Designing a minibinder against a Veillonella MmcQ family protein

The target is an MmcQ family protein from Veillonella, possibly a single domain of it. Its binding site spans an exposed strand, the neighboring loops and one face of a helix.

Target sequence: MKRNDLRTEPMEIVNLKCEPDLISTLIRESGIYPAYHMNKQHWISVDIEGYEDIEKFKMLVDMSYRLVGHK

Starting binder, 90 residues: PLRTWRFELTLIFEDGTSPEDTETLEDDDDDAPSEVFEEIMRRFYAIFRRWAEEYPDREVELGVGEVYLVDEDDEIAFEINIIFVPEEED

Predicted structure:
Amino acid sequence: MKRNDLRTEPMEIVNLKCEPDLISTLIRESGIYPAYHMNKQHWISVDIEGYEDIEKFKMLVDMSYRLVGHK
Amino acid sequence: PLRTWRFELTLIFEDGTSPEDTETLEDDDDDAPSEVFEEIMRRFYAIFRRWAEEYPDREVELGVGEVYLVDEDDEIAFEINIIFVPEEED
Repeated sequence: MKRNDLRTEPMEIVNLKCEPDLISTLIRESGIYPAYHMNKQHWISVDIEGYEDIEKFKMLVDMSYRLVGHK
Repeated sequence: PLRTWRFELTLIFEDGTSPEDTETLEDDDDDAPSEVFEEIMRRFYAIFRRWAEEYPDREVELGVGEVYLVDEDDEIAFEINIIFVPEEED
């Protein structure tokens, strides 16, 4: 993901670990991008002010938690 | 049972100054991780804002928060980036 150099305001991104099979589908949604600063094969970036589906965002946070080593 | 989160915060200014802090948070492992995420975000904003005020003559480039579970592998659970993209002034 390129930096949003044309913005004059802070951009807030959270990087979440993601099932590799889901990444190509998720990054097609507005507000979800290929990982910034992290391995793009295992992570996604979410623009937390721009992403509107709060329930799905919570699910993605919970997925990242599970993948980090909790089963 | 309690789970422990460790989070490391760094604010990076364009001149290379980068204050850092480390904090921990405990919650109930039966609670959804998304609930602790909101508390972590609140803390990140407060600390980053304080640092920006402590160094008012310097431009902020990037705020980074790394959130870990303190258990076995020290793997990052989330990474929070607040990107302060300075534009050339108009």

All structures here are computed, and every outcome comes from evaluating a modelled interface, with nothing measured. Each step makes swaps in the binder and is compared with the parent, the best design so far.

1. What comes of Asp73→Gly and Ile83→Pro? Both are loop residues. Asp73 has no lasting contact, while Ile83 forms a backbone hydrogen bond with target Met11 and touches target Ile13 and Tyr36. Result: Binding is predicted to improve, and this becomes the parent. Gly73 stays clear. Proline cannot donate the backbone bond but lies against target Pro10, Met11 and Glu12, perhaps steadying the binder's loop.

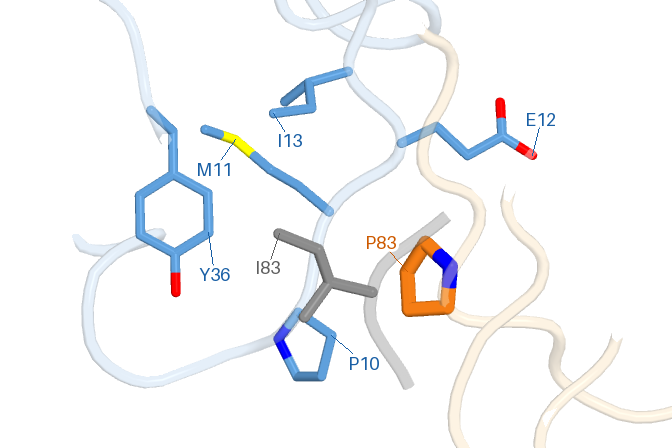
Ile83→Pro beside target Pro10, Met11 and Glu12, with the old side chain gray, the new one orange and the target blue. In every panel, a dashed line is a polar contact in that particular model; the discussion ignores those that don't recur across predictions.

2. How do Leu69→Met and Phe78→Leu fare? On adjacent strands, Leu69 touches target Tyr65 and Val68, and Phe78 touches target Leu16, Val61 and Ser64. Result: The variant ranks far worse. Met69 keeps the same partners, but Leu78 reaches only target Val14 and Leu16, and binder Arg3 loses target Tyr65. Leucine may be too small to bridge the target's strand and helix.

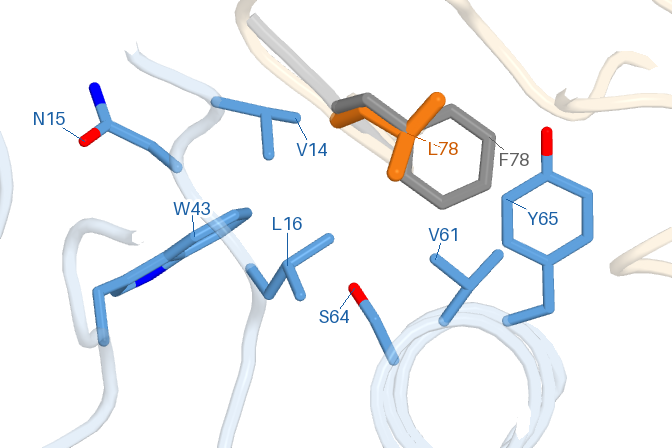
Phe78→Leu among target Val14, Leu16, Val61 and Ser64.

3. What about Glu72→Phe, Phe78→Arg and Pro83→Trp? Loop residue Glu72 touches target Gly69, Phe78 sits by target Leu16 and Val61, and Pro83 lines target Pro10 to Glu12. Result: Predicted affinity decreases sharply, and no reliable complex emerges. Placing arginine's charge in a nonpolar patch is one plausible cause.

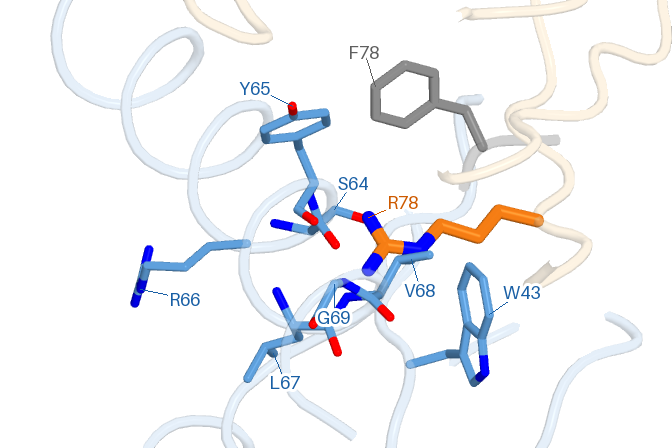
Phe78→Arg overlaid on the parent's pose, near target Trp43, Ser64 and Tyr65.

4. What follows from Ala77→Val and Glu79→Asn? Both lie on the binder's fourth strand. Ala77's backbone hydrogen-bonds to target Ser64, while Glu79 bonds to target Asn15 and touches target Met38. Result: The ranking is essentially unchanged, so the parent stays. The bonds persist and Val77 adds contact with target Tyr65 and Val68, though binder Leu69 loses the latter.

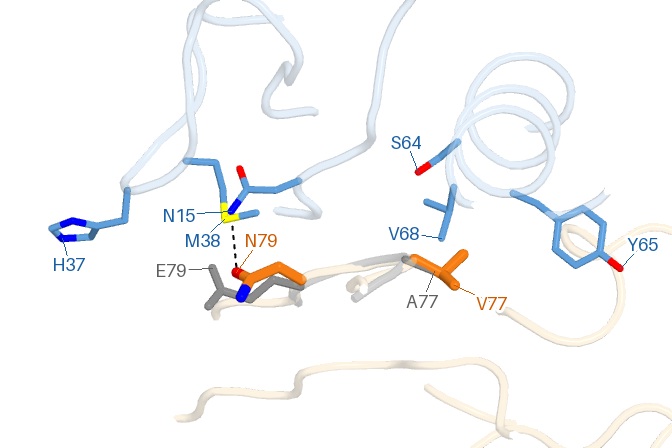
Ala77→Val and Glu79→Asn with target Asn15, Ser64, Tyr65 and Val68.

5. How do Arg3→Leu and Pro33→Tyr compare? Arg3, on the first strand, hydrogen-bonds to target Tyr65. Pro33, in the helix, rests on target Asp62 and Tyr65. Result: The pair is computed to be strongly unfavorable, leaving the binder's placement uncertain. Leucine cannot make arginine's bond, and tyrosine may crowd the target helix.

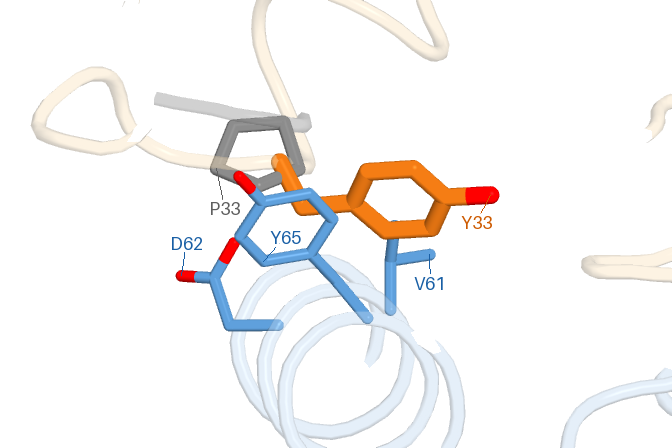
Pro33→Tyr near target Val61, Asp62 and Tyr65.

6. What do Met41→Glu, Glu79→Asp and Ile80→Ala do? Met41, in the helix, touches target Ile48. Glu79 bonds to target Asn15, and its neighbor Ile80 touches target Val14. Result: The modelled interface deteriorates greatly, with no dependable binding arrangement. Adding charge and removing bulk probably both undermine the nonpolar packing.

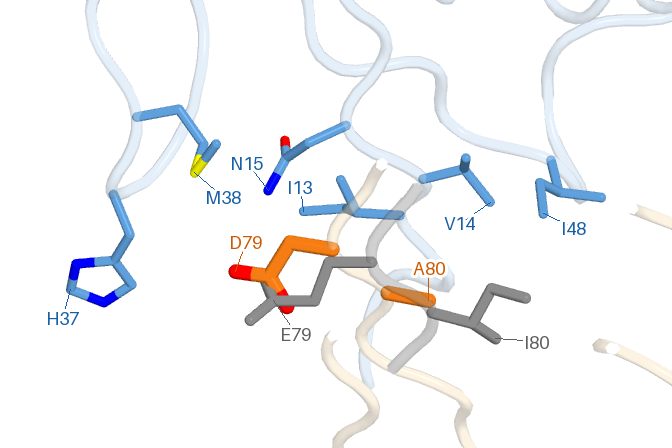
Glu79→Asp and Ile80→Ala near target Val14, Asn15 and Ile48.

7. What about Arg3→His, Leu69→Gly and Glu75→Ser? Arg3 and Leu69 both contact target Tyr65, while loop residue Glu75 grazes target Lys17 and Val68. Result: The variant ranks worse. Ser75 hydrogen-bonds to the backbone of target Val68, but His3 and Gly69 hardly reach target Tyr65. Thinner coverage of that ring may outweigh the new bond.

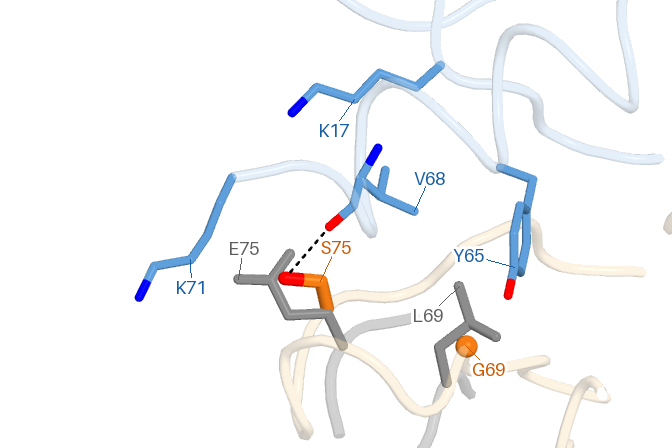
Glu75→Ser and Leu69→Gly with target Lys17, Tyr65 and Val68.

8. How do Ala77→Val, Asn81→Ile and Glu88→Ala fare? On the fourth strand, Ala77 bonds to target Ser64 and Asn81 pairs with target Ile13. Glu88, in the tail, has no regular partner. Result: Predicted affinity increases, making this the parent. The backbone bonds remain, Val77 adds target Tyr65 and Val68, and Ile81 adds target Tyr36. Branched nonpolar side chains suit both a strand and these surfaces, though no swap can be credited alone.

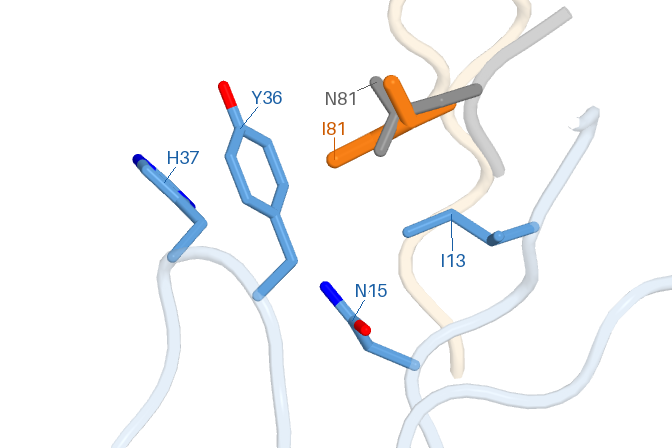
Asn81→Ile beside target Ile13 and Tyr36.

9. What comes of Glu75→Arg and Asp90→Arg? Glu75 now forms a salt bridge with target Lys17, while terminal Asp90 makes no steady contact. Result: These swaps are predicted to impair binding. Arg75 bonds to the backbone of target Val68, but gives up the salt bridge and approaches the positive target Lys71, a likely source of repulsion.

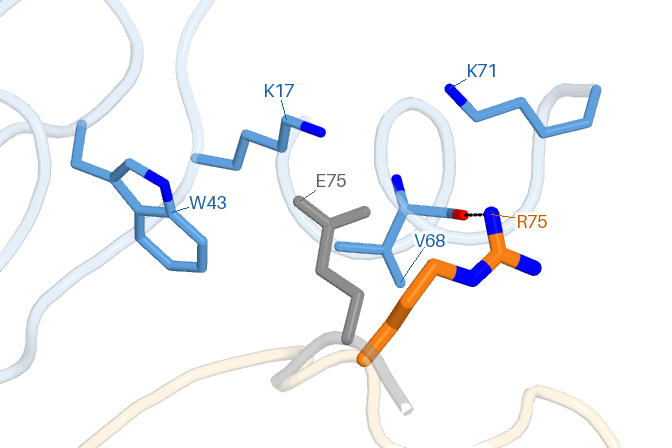
Glu75→Arg near target Lys17, Val68 and Lys71.

10. What follows from Arg3→Ala and Phe78→Trp? Arg3 bonds to target Tyr65, and Phe78 contacts target Val14, Leu16 and Val61. Result: Predicted affinity holds about level, and the parent stays. Ala3 loses contact, while Trp78 packs against target Leu16 and Val61 and hydrogen-bonds to the latter's backbone. Either Arg3 is dispensable or tryptophan compensates.

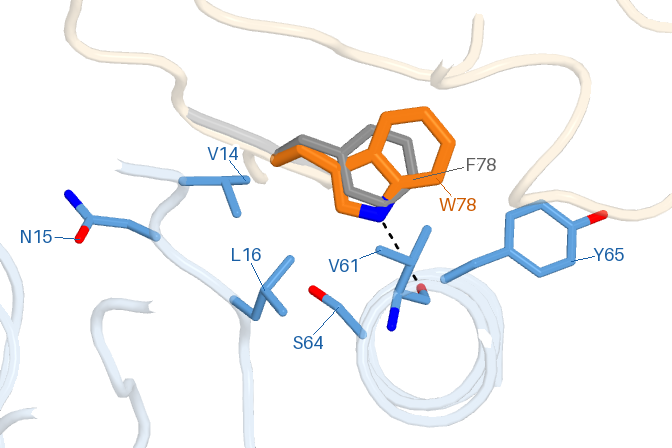
Phe78→Trp among target Val14, Leu16 and Val61.

11. How do Met41→Phe and Glu79→Arg compare? Met41 touches target Ile48, and Glu79's side chain bonds to target Asn15 and His37. Result: The combination is computed to be unfavorable. Phe41 still meets target Ile48. Arg79 reaches target Met38 and the backbone of target His37, but loses the side-chain bond to target Asn15, so glutamate may fit this polar spot better.

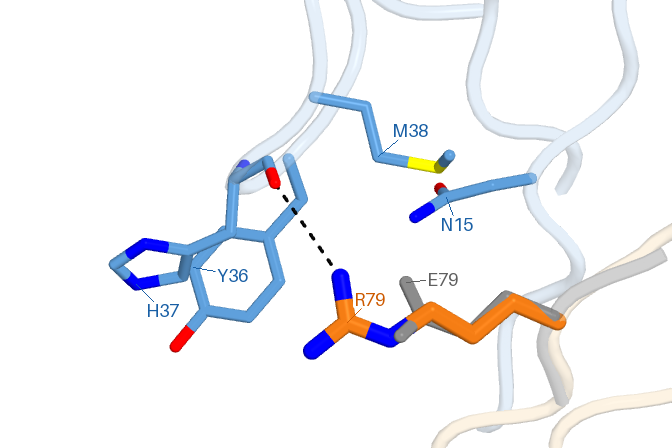
Glu79→Arg near target Asn15, His37 and Met38.

12. What do Pro33→Val and Val77→Ile do? Both residues touch target Tyr65, and Val77 also meets target Val68. Result: The variant ranks about even, leaving the parent in place. Val33 picks up target Val61 as binder Ser34 loses it, and Ile77 keeps valine's partners. Compact nonpolar residues appear interchangeable here.

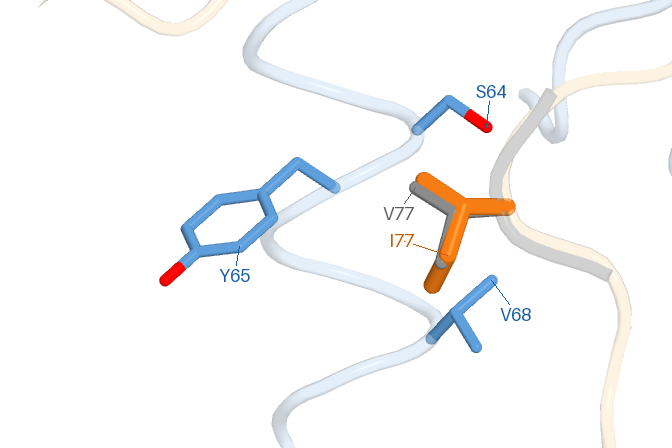
Val77→Ile with target Ser64, Tyr65 and Val68.

13. What about Ser34→Lys and Ile81→Phe? Ser34, in the helix, contacts target Lys58, Val61 and Asp62, while Ile81 covers target Ile13 and Tyr36. Result: Predicted binding barely changes, so neither is kept. Lys34 lies against target Phe57 and Lys58 but loses a backbone bond to target Asp62. Phe81 adds target His37, suggesting room for a ring.

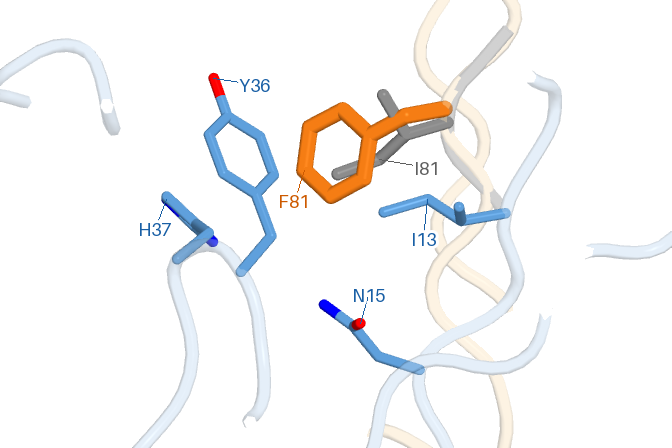
Ile81→Phe beside target Ile13, Tyr36 and His37.

14. How do Glu79→Asn and Ile80→Phe fare? Glu79 bonds to target Asn15 and His37, and Ile80 touches target Val14. Result: The modelled interface deteriorates. Asn79 loses the bond to target His37, while Phe80 extends to target Ile48. Since Asn79 is tolerated alongside valine in step 4, the bulky ring is the likelier cause.

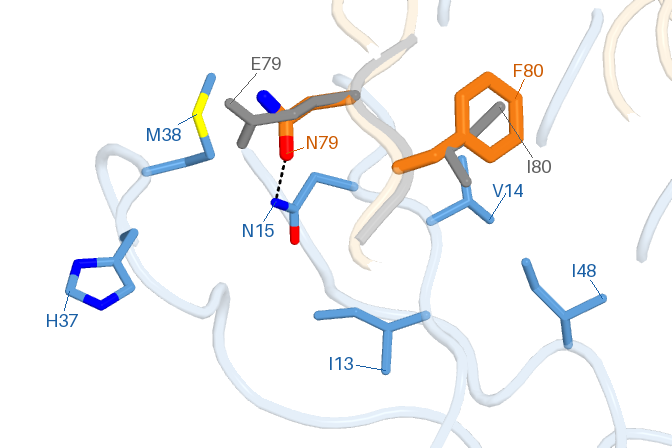
Glu79→Asn and Ile80→Phe with target Val14, Asn15, His37 and Ile48.

15. What comes of Phe37→Trp and Glu75→Tyr? Phe37, in the helix, nestles among target Val14, Ile48 and Phe57, and Glu75 pairs with target Lys17. Result: The variant ranks much worse and cannot be placed with confidence. Tryptophan may overfill the hydrophobic patch, and tyrosine cannot form the salt bridge.

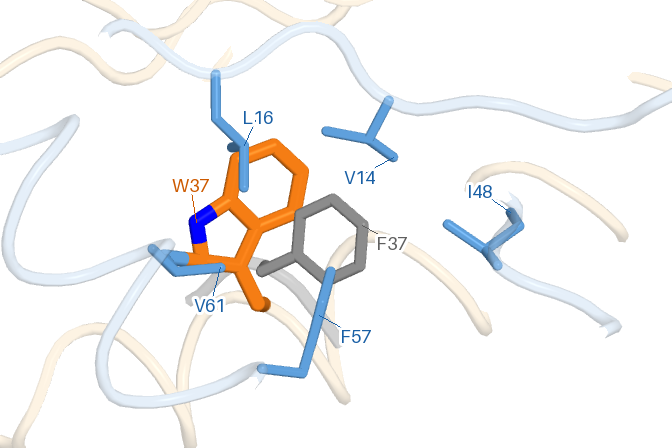
Phe37→Trp among target Val14, Ile48 and Phe57.

16. What follows from Pro33→Trp and Glu75→Phe? Pro33 rests on target Tyr65, while Glu75 meets target Lys17 and Val68. Result: The swaps are predicted to impair binding severely, with no trustworthy model of the complex. Together with steps 5 and 15, this suggests that rings suit these positions poorly, although neither is tested alone.

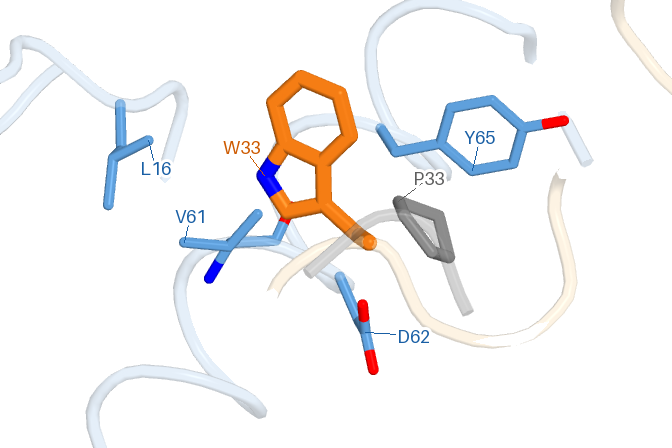
Pro33→Trp overlaid on the parent's pose, near target Val61, Asp62 and Tyr65.

17. What do Leu69→Val, Pro83→Leu and Val85→Asp do? Leu69 touches target Tyr65, Pro83 lines target Pro10 to Glu12, and loop residue Val85 touches target Pro10. Result: The ranking hardly moves, and the parent stays. The binder shifts, Val69 only brushes the target and Asp85 loses contact. Leu83 restores the backbone bond to target Met11, possibly offsetting those losses.

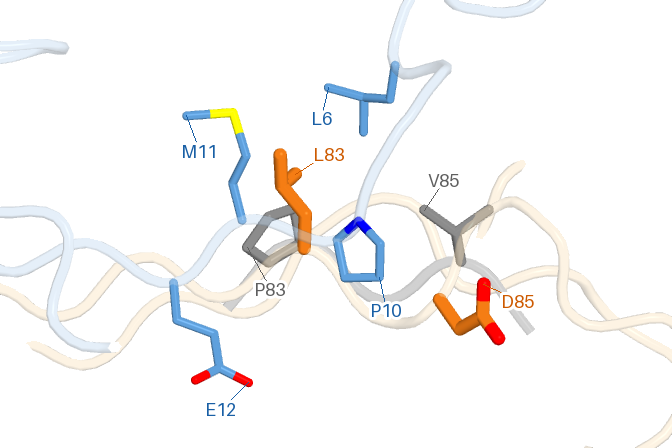
Pro83→Leu and Val85→Asp beside target Pro10, Met11 and Glu12.

18. How do Glu79→Asp, Ile80→Met and Pro83→Arg compare? Glu79 bonds to target Asn15 and His37, Ile80 touches target Val14, and Pro83 lines target Pro10 to Glu12. Result: Predicted affinity decreases steeply. Asp79 loses target His37, Met80 adds target Glu12, and Arg83 holds only a backbone bond to target Met11. Binder Met41 also leaves target Ile48. The lost packing and aspartate's shorter reach may both contribute.

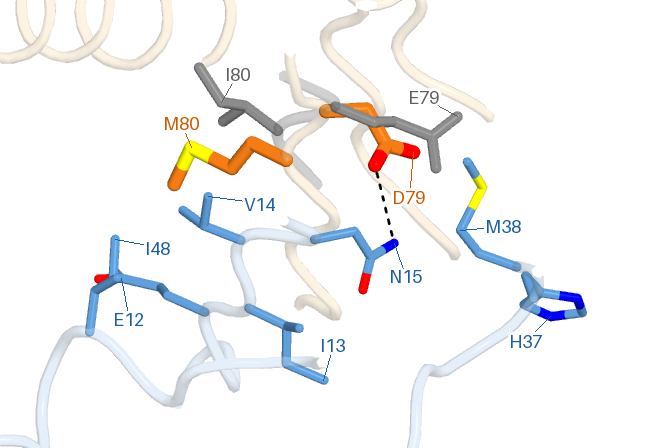
Glu79→Asp and Ile80→Met with target Glu12, Val14, Asn15 and His37.

19. What about Phe7→Trp and Ile80→Leu? Phe7, on the first strand, has no lasting target contact, and Ile80 touches target Val14. Result: The modelled interface improves, and this becomes the parent. Trp7 stays clear, while Leu80 only skims target Ile13, Val14 and Ile48. Nearby contacts rearrange, with gains at target Met38 and Val61 and losses elsewhere, but they do not clearly explain the improvement.

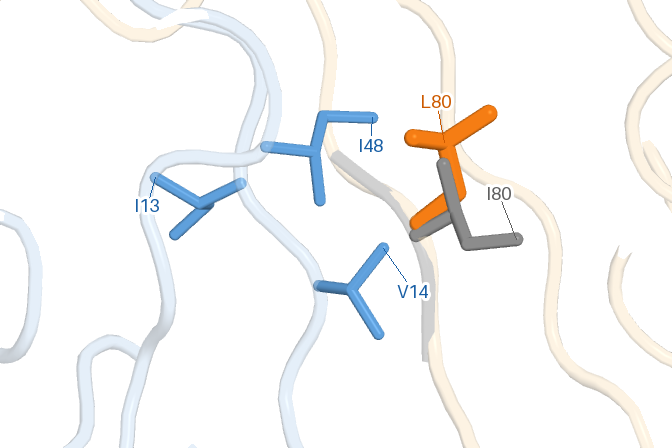
Ile80→Leu near target Ile13, Val14 and Ile48.

The design from step 19 is the best overall and ranks far better than the start, with a confidently predicted interface. It carries Phe7→Trp, Asp73→Gly, Ala77→Val, Ile80→Leu, Asn81→Ile, Ile83→Pro and Glu88→Ala.

Final sequence: PLRTWRWELTLIFEDGTSPEDTETLEDDDDDAPSEVFEEIMRRFYAIFRRWAEEYPDREVELGVGEVYLVDEGDEIVFELIIPFVPEAED

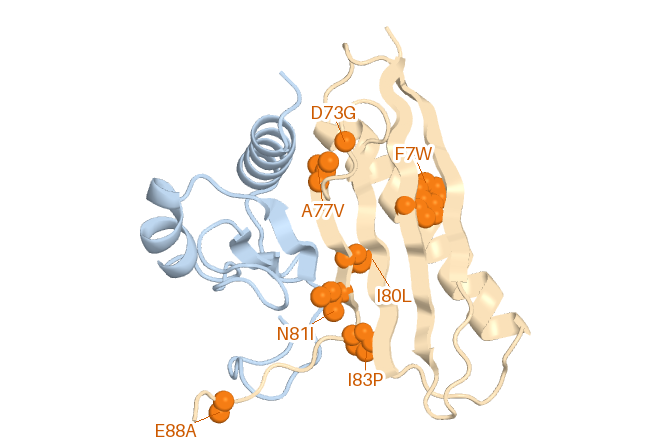
The final complex, with the target pale blue, the binder pale orange and side chains that differ from the start as orange spheres.

The predictions favor a binder strand paired with the target's, through backbone bonds from positions 79 and 81 to target Asn15 and Ile13. In the final model, binder Phe84 extends this pairing to target Met11. Along that stretch they favor valine or isoleucine at 77, an aromatic at 78, glutamate at 79, leucine at 80, isoleucine or phenylalanine at 81, and proline or leucine at 83.

Around the strand, they favor Phe37 against target Val14, Phe57 and Val61, a compact residue at 33 beside target Tyr65, and Glu75 facing target Lys17. The swaps to avoid are large rings at 33, tryptophan at 37, aromatic or positive residues at 75, leucine or arginine at 78, aspartate at 79, and alanine, methionine or phenylalanine at 80. Every step combines swaps, so each of these preferences remains an inference.